# Side-chain swaps in a minibinder for the ribonuclease P protein component

Target, the ribonuclease P protein component: MLPTENRLRRRQDFAAAVKRGRRAGRPLLVVHLQREAVPEAGSDRNSDSRPHVAEGLPPARAGFVVSKAVGPAVVRNAVKRRLRHLVGERLSRLPAGSLIVVRALPAAATAPYPDLAHDLDAALRRVLRSEPAGGAPTGTGR

Starting binder, 68 residues: GEKEMIEILLALVELYDPDGAKKIRELAKKNGLSAEEVYKMGIAVIGDDDPDLADIIKDLFEDYKANQ

Here is the predicted structure of the unmutated complex.
């Protein structure tokens, strides 16, 4: 089980990762990652260099969803536990302040643990790349 | 705002049950459902199957209500 400070439990954090975060889909899972939560004080694209950023920036937080199509509750809970463990081992690689949501897809129900790990790492590599969304040099042939 | 909260609620339900989220969205459009009505329907769709997700949705909606 993840430590309490690494659990994505409240507010609009979960929604922010899903709606505005970067998304990477793999055969077994989908990752949504929002780097650095937007401060409540403003919605401007402001500098995130504040005097207490290093101290005030929360650790990376993770949430998990296993879709209904994966199977019955026992199966879904088992898949969720495996994903929690896999993400827990990788929390130090996520930027402070980031929010990650991992969604298991139906094939995860029967996937070996190493395959889940492989897909998670591939998805993380994609969402952690620093490509500007506004660059518009896109976007073809990916 | 209320429209934004409805969209957030539906996006979270969709992670668990895309068909359920689609049905709620259609009803909300047809009947002009409030954010509270969408919230209650979303919680009902999730039920006890994903308590962590249900708790997140509850926290979001409580925060929304506190800021009205």
């Amino acid at each position: 089980m993840l430590p309490t400070e690494n659990r994505l439990r409240r507010r609009q954090d979960f929604a922010a990762a899903v709606k505005r975060g970067r998304r990477a889909g793999r055969p077994l899972l989908v990752v949504h990652l929002q780097r650095e939560a937007v401060p409540e004080a403003g919605s401007d694209r402001n500098s995130d260099s504040r005097p207490h950023v290093a101290e005030g920036l929360p650790p990376a937080r993770a949430g998990f969803v296993v879709s209904k199509a994966v199977g019955p509750a026992v199966v879904r809970n088992a898949v969720k536990r495996r994903l929690r463990h896999l993400v827990g081992e990788r929390l130090s690689r996520l930027p402070a302040g980031s929010l990650i949501v991992v969604r298991a897809l139906p094939a995860a129900a029967t996937a070996p643990y190493p395959d889940l790990a492989h897909d998670l790492d591939a998805a993380l590599r994609r969402v952690l790349r620093s490509e500007p969304a506004g660059g518009a040099p896109t976007g073809t042939g990916r | 705002g209320e429209k934004e909260m409805i969209e957030i609620l539906l996006a979270l339900v969709e992670l668990y049950d895309p068909d359920g989220a689609k049905k709620i969205r259609e009803l909300a459009k047809k009947n002009g459902l409030s954010a509270e009505e969408v919230y209650k329907m979303g919680i009902a769709v999730i039920g006890d199957d994903d308590p962590d997700l249900a708790d997140i949705i509850k926290d979001l909606f409580e925060d929304y209500k506190a800021n009205q």

The target site combined positive charge with hydrophobic surface. One helix carried R11, Q12, F14, A15, V18 and K19, preceded by a loop containing L8, R9 and R10. Strands supplied H32, F64, V65, V66 and R103, while loop residue S67 and helical K68, R76 and K80 completed the site.

All structures and changes in binding were computed, not measured. The four-helix starting binder had no reliably predicted placement on the target. Each trial applied swaps to the best binder so far, called the current lead.

## Trial 1: L10I + D59E

These conservative swaps lay in binder helices 1 and 4, where neither old residue had a dependable target partner. With both made, the current lead was roughly matched as a predicted binder, and it stayed. The variant also lacked a reliable placement, leaving no contacts to interpret.

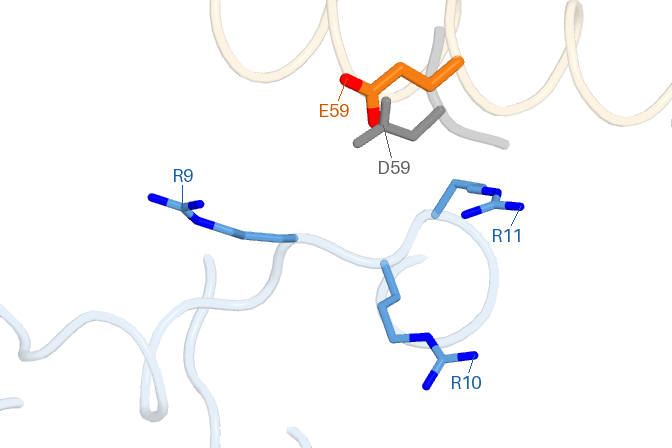
D59E is shown with the old side chain in gray, the new one in orange, and target R9, R10 and R11 in blue. Here and below, any dashes link polar atoms that lie close in one sampled model; the description keeps to bonds found in a majority of the models.

## Trial 2: I8L + Y16E

Both swaps lay in helix 1, again without established contacts, and the second exchanged an aromatic ring for an acid. The predicted verdict for binding was impairment, so neither was kept. Placement remained uncertain, and contacts could not explain the loss.

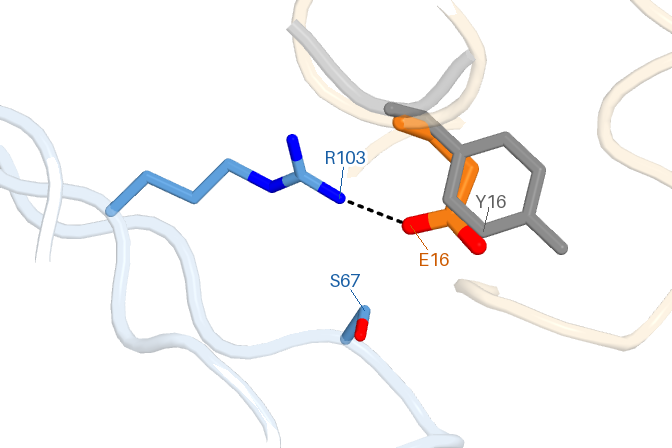
Y16E appears with target S67 and R103, with the old binder overlaid on the new pose.

## Trial 3: Y16F + P18E

This trial removed a hydroxyl in helix 1 and replaced a proline in helix 2, neither with a known partner. With these installed, the design proved a superior binder in the model and became the current lead.

A definite placement emerged. Binder F16 rested against target K68 and R76 and formed a backbone-to-backbone hydrogen bond with K68, while binder E18 grazed target R103. An extra acid plausibly suited this basic surface, but neither swap could be credited alone.

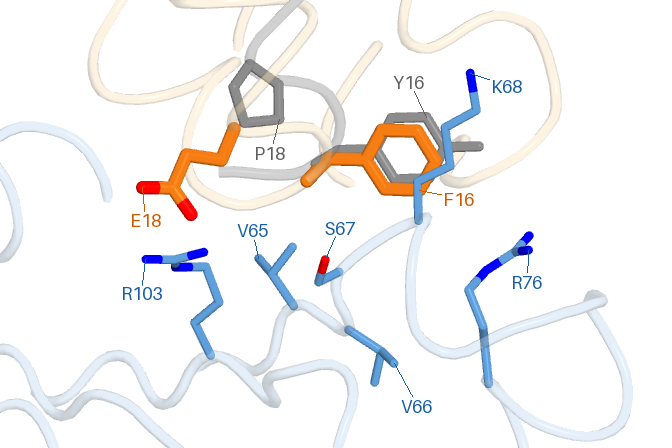
Y16F + P18E is shown with target V65, V66, S67, K68, R76 and R103.

## Trial 4: D49M + L60F + D63T

Binder loop residue D49 held target R76 through packing, a salt bridge and a backbone hydrogen bond. In helix 4, L60 brushed target R11 and D63 formed a salt bridge with it. Together, the swaps greatly weakened predicted binding and were dropped. The binder lost its defined placement, perhaps because two arginine-pairing acids disappeared, although the bulkier F60 could have contributed.

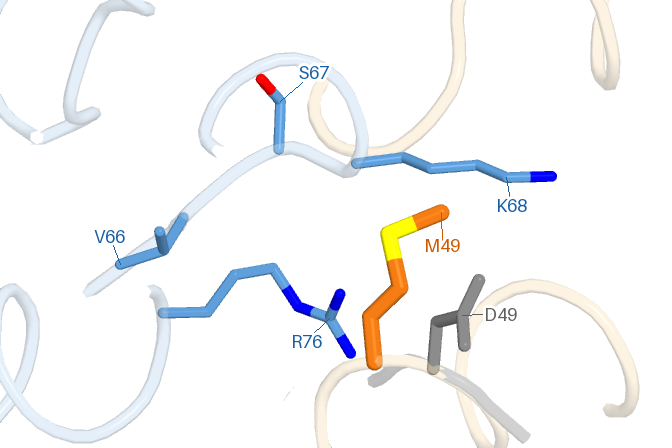
D49M is shown with target V66, S67, K68 and R76.

## Trial 5: D52F + I56V

In binder helix 4, D52 had no lasting contact, while I56 lay against target R11 and F14. Calculations indicated that the pair favored complex formation, and it was carried forward.

Binder F52 nestled against target R9, R11 and F14, and V56 retained its predecessor's partners. Binder L12 now reached target A15, binder D55 reached target R11, and binder E14 gained a backbone hydrogen bond to target R103. The new ring probably helped by covering aromatic surface and arginine stems, offsetting a lost salt bridge between binder D50 and target K80.

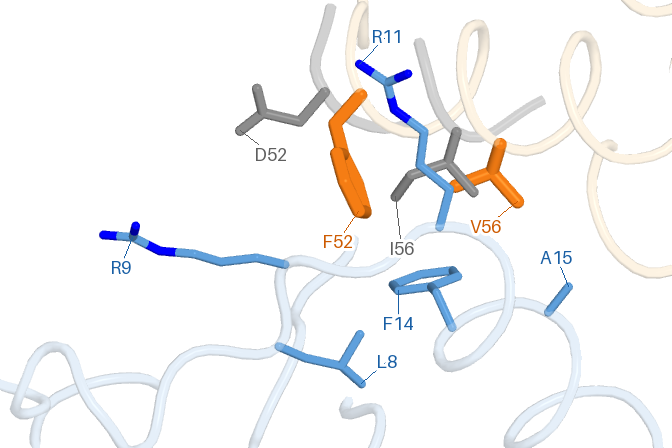
D52F + I56V is shown with target L8, R9, R11, F14 and A15.

## Trial 6: L15V + D63E

Binder L15, in helix 1, touched target F14, V18, V65 and R103, with a backbone hydrogen bond to R103. Binder D63 hydrogen-bonded to target Q12. Once the swaps were introduced, the computed verdict was poorer binding, and the current lead stood.

E63 preserved its bond, but V15 lost both target F14 and the hydrogen bond to R103. The shorter, branched valine probably filled this hydrophobic patch less well.

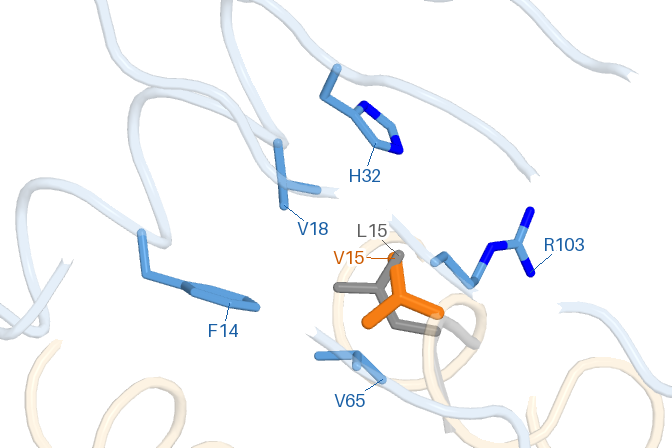
L15V is shown with target F14, V18, H32, V65 and R103.

## Trial 7: E14M + L15P

Binder E14 and L15 both made backbone hydrogen bonds to target R103, and L15 also covered the hydrophobic patch. With both replaced, the design was predicted to be a far inferior binder and was discarded. No dependable placement remained. Proline lacks a backbone amide hydrogen and may have distorted helix 1, though its effect was not isolated.

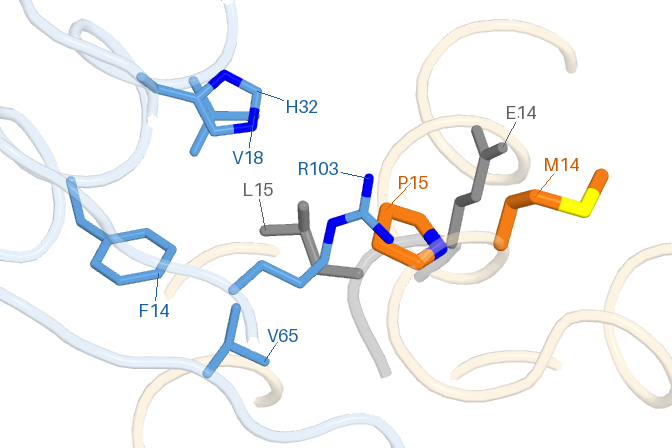
E14M + L15P is shown with target F14, V18, H32, V65 and R103.

## Trial 8: E18P + F52D

Binder E18 by now formed a salt bridge with target R103, while F52 covered target R9, R11 and F14. Restoring both starting residues sharply weakened modelled binding, so the current lead remained.

P18 only skimmed target R103. Binder D52 paired with target K80 and R84, and D50 also with K80, but several helix 1 contacts vanished. The new salt bridges apparently could not replace the lost packing and bonds.

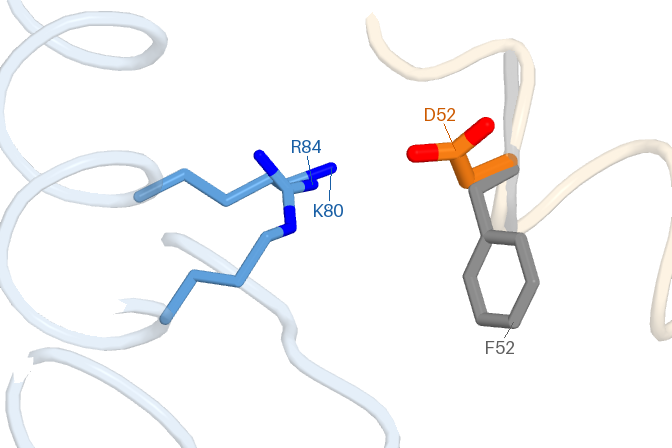
F52D appears with target K80 and R84, with the old binder overlaid on the new pose.

## Trial 9: I8L

Binder I8, in helix 1, leaned on target K19. Calculations indicated that leucine there favored complex formation, and the swap was kept.

Binder L8 touched the same lysine, so the contacts did not explain the gain; leucine's greater preference for helices was one possibility. The result also suggested that Y16E caused the loss in trial 2, albeit in a different background.

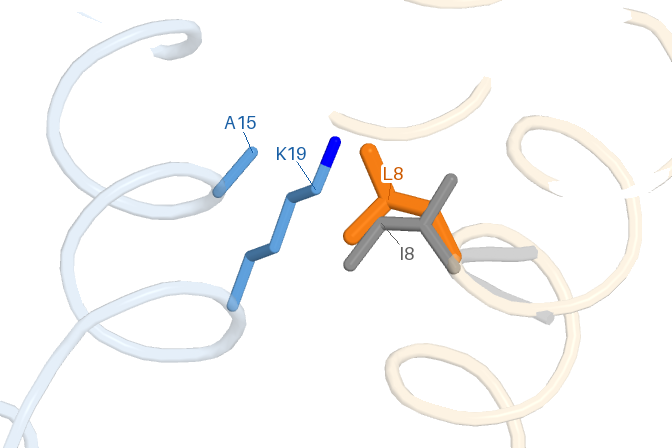
I8L is shown with target A15 and K19.

## Trial 10: F16Y + V56I

Binder F16 lay against target K68 and R76, and V56 against target R11 and F14. When both reverted, the current lead remained by far the better predicted binder. The variant could not be placed reliably. Such small additions might have crowded the interface together, but I56 had been accommodated earlier, and the cause was unclear.

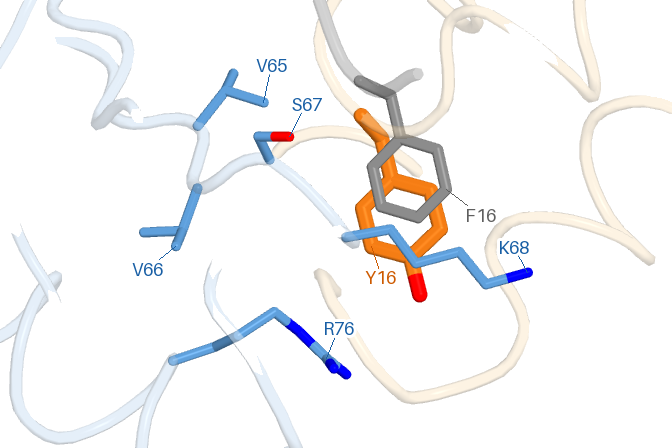
F16Y is shown with target V65, V66, S67, K68 and R76.

## Trial 11: F16A + D17E + V56M

Alongside those same two packing positions, this trial altered binder loop residue D17, which formed a salt bridge with target K68. The predicted verdict was severe impairment, and nothing was kept. Placement again became uncertain. Removing a ring while lengthening two other side chains plausibly spoiled the fit in several places.

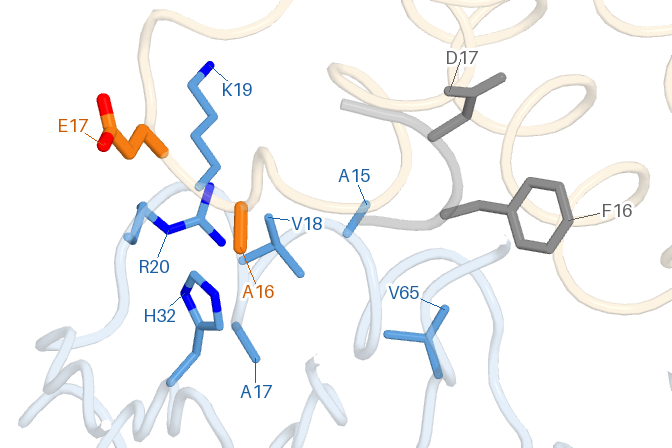
F16A + D17E appears with target residues including A15, V18, K19 and V65, with the variant overlaid on the earlier design's pose.

## Trial 12: E14D + F16Y + F52E

Binder E14 bonded to target R103, F16 engaged target K68 and R76, and F52 covered target R9, R11 and F14. With all three swapped, the design proved a much poorer binder in the model and was set aside.

Y16 preserved the old ring's contacts, whereas D14 scarcely reached target R103. E52 turned to target R84, and binder D55 lost target R11. As in trial 8, an acid at position 52 found another partner, probably at the expense of more useful packing.

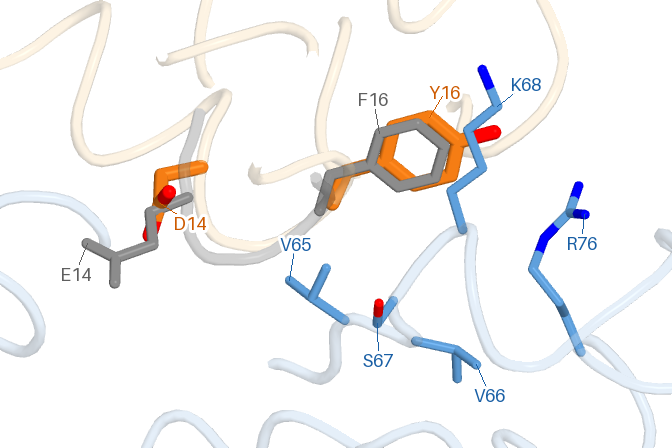
E14D + F16Y is shown with target V65, V66, S67, K68 and R76.

## Trial 13: D49Q + F52Y

Binder D49 formed a salt bridge with target R76, and F52 still sat against target R9, R11 and F14. The swaps weakened predicted binding and were not retained.

Q49 made only a backbone hydrogen bond to target R76. Y52 bonded to the backbone of target L8 and kept target F14, but left both arginines. These hydrogen bonds seemed a poor trade for charge pairing and broader packing.

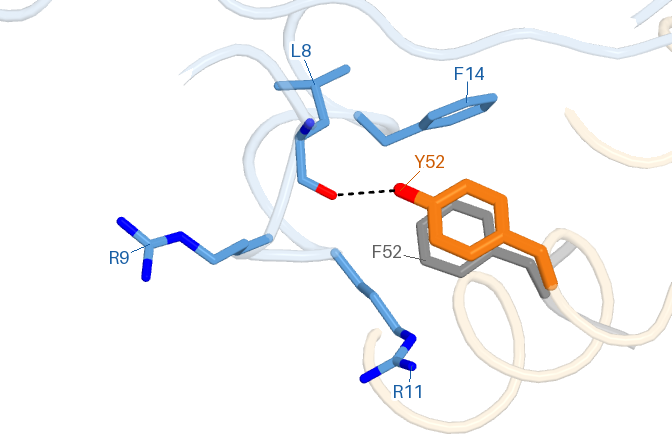
F52Y is shown with target L8, R9, R11 and F14.

## Trial 14: F16W + D49Q + V56D

These swaps enlarged the ring beside target K68, neutralized the partner of target R76, and charged the side chain against target R11 and F14. Calculations indicated that they strongly disfavored complex formation, and they were dropped. No trustworthy placement survived. Burying aspartate against phenylalanine was likely costly, although any of the three could have contributed.

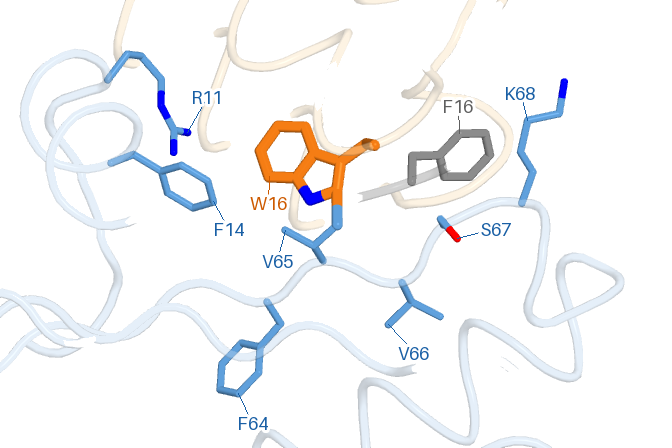
F16W is shown with target R11, F14, F64, V65, V66, S67 and K68.

## Trial 15: F16Y + V45S + D50E

Binder F16 engaged target K68 and R76, V45 in helix 3 had no persistent partner, and loop residue D50 grazed target V65 and K80. When these swaps went ahead, the current lead was outperformed in predicted binding and replaced.

Y16 kept the ring's contacts and added target S67, while S45 remained without a partner. E50 formed a salt bridge with target K80 and a hydrogen bond to the backbone of target V66. Glutamate's longer reach was a plausible, though unisolated, source of the gain. Tyrosine at position 16 evidently could work, depending on the accompanying residues.

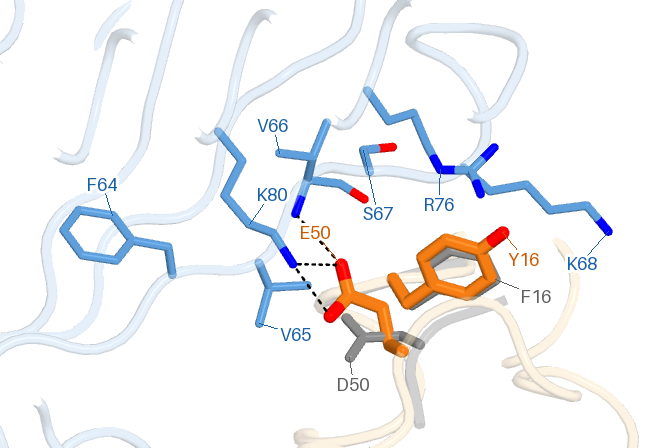
F16Y + D50E is shown with target F64, V65, V66, S67, K68, R76 and K80.

## Trial 16: L8F + V56A

Binder L8 touched target K19, and V56 now contacted target R11, F14 and A15. With the swaps introduced, the computed verdict was impairment, so both were rejected.

Binder F8 added target A15, but A56 retained only target R11, and binder L12 lost target F14. Despite contacts gained elsewhere, alanine probably left the hydrophobic patch underfilled.

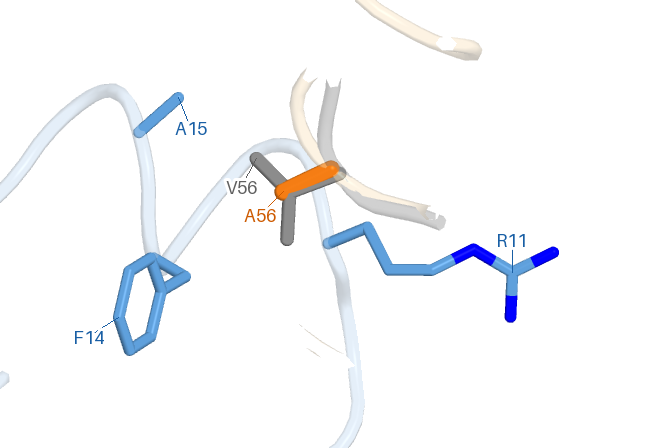
V56A is shown with target R11, F14 and A15.

## Trial 17: A54R + Y64W

Neither of these binder helix 4 residues consistently touched the target. With the swaps installed, the design was predicted to be a roughly equivalent binder, and the current lead stayed. The new side chains also lacked steady partners, which probably explained the small effect.

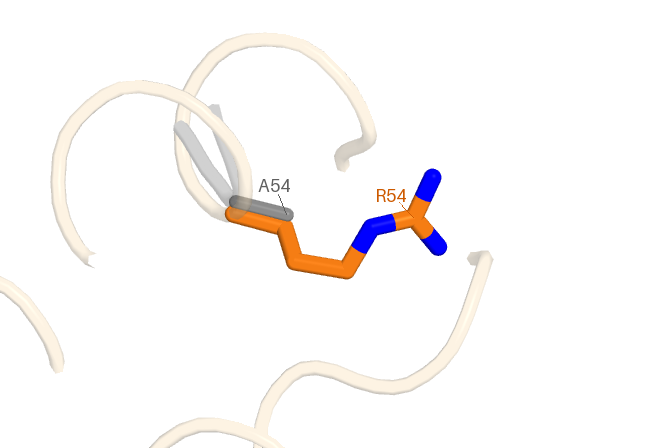
A54R is shown with no target residue near enough to be drawn.

## Trial 18: L27E + G42A + D59E

Binder L27 and G42, in helices 2 and 3, had no regular contacts, while D59 lay against target R11 and formed a salt bridge with it. The swaps left predicted binding about as it was and were not adopted.

E27 and A42 stayed outside the interface. E59 kept the packing but lost the salt bridge, perhaps tolerable because binder D55 also paired with target R11.

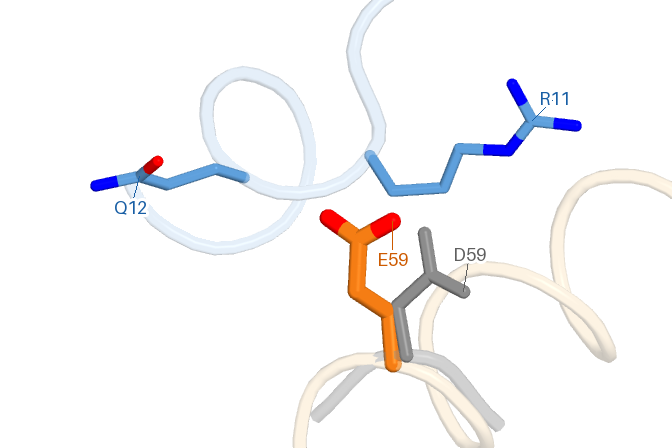
D59E is shown with target R11 and Q12.

## The final design

The best design came from trial 15 and carried I8L + P18E + V45S + D50E + D52F + I56V, with position 16 back at tyrosine. It had a confidently modelled interface and was predicted to bind far better than the start.

Final binder: GEKEMIELLLALVELYDEDGAKKIRELAKKNGLSAEEVYKMGIASIGDDEPFLADVIKDLFEDYKANQ

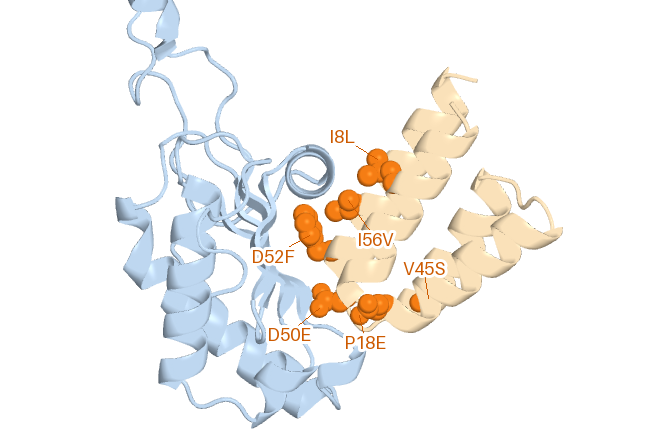
The final complex shows the target in pale blue, the binder in pale orange, and side chains that differ from the start as orange spheres.

## What this target wants from a binder

The predictions favored a closely fitted hydrophobic center. Binder L12, L15, F52, L53, V56 and L60 covered the patch around target F14, A15, V18 and V65. The preferred designs had leucine at 15, phenylalanine at 52 and valine at 56, plus phenylalanine or tyrosine at 16 against target K68 and R76. Leucine at 8, beside target K19, was the only gain isolated by a single swap.

Around that center, they favored acids within reach of basic residues: binder D17 with target K68, E18 with R103, D49 with R76, E50 with K80, and D55 and D59 with R11. Backbone hydrogen bonds tied binder positions 14 to 16 to target R103 and K68.

The predictions disfavored designs with proline or valine at binder position 15; alanine, glutamate or tryptophan at 16; a neutral residue at 49; acids or tyrosine at 52; or smaller, larger or charged replacements for V56, although all these came in combined swaps. Even on this basic target, negative charge appeared useful where it supplemented hydrophobic packing and costly where it displaced it.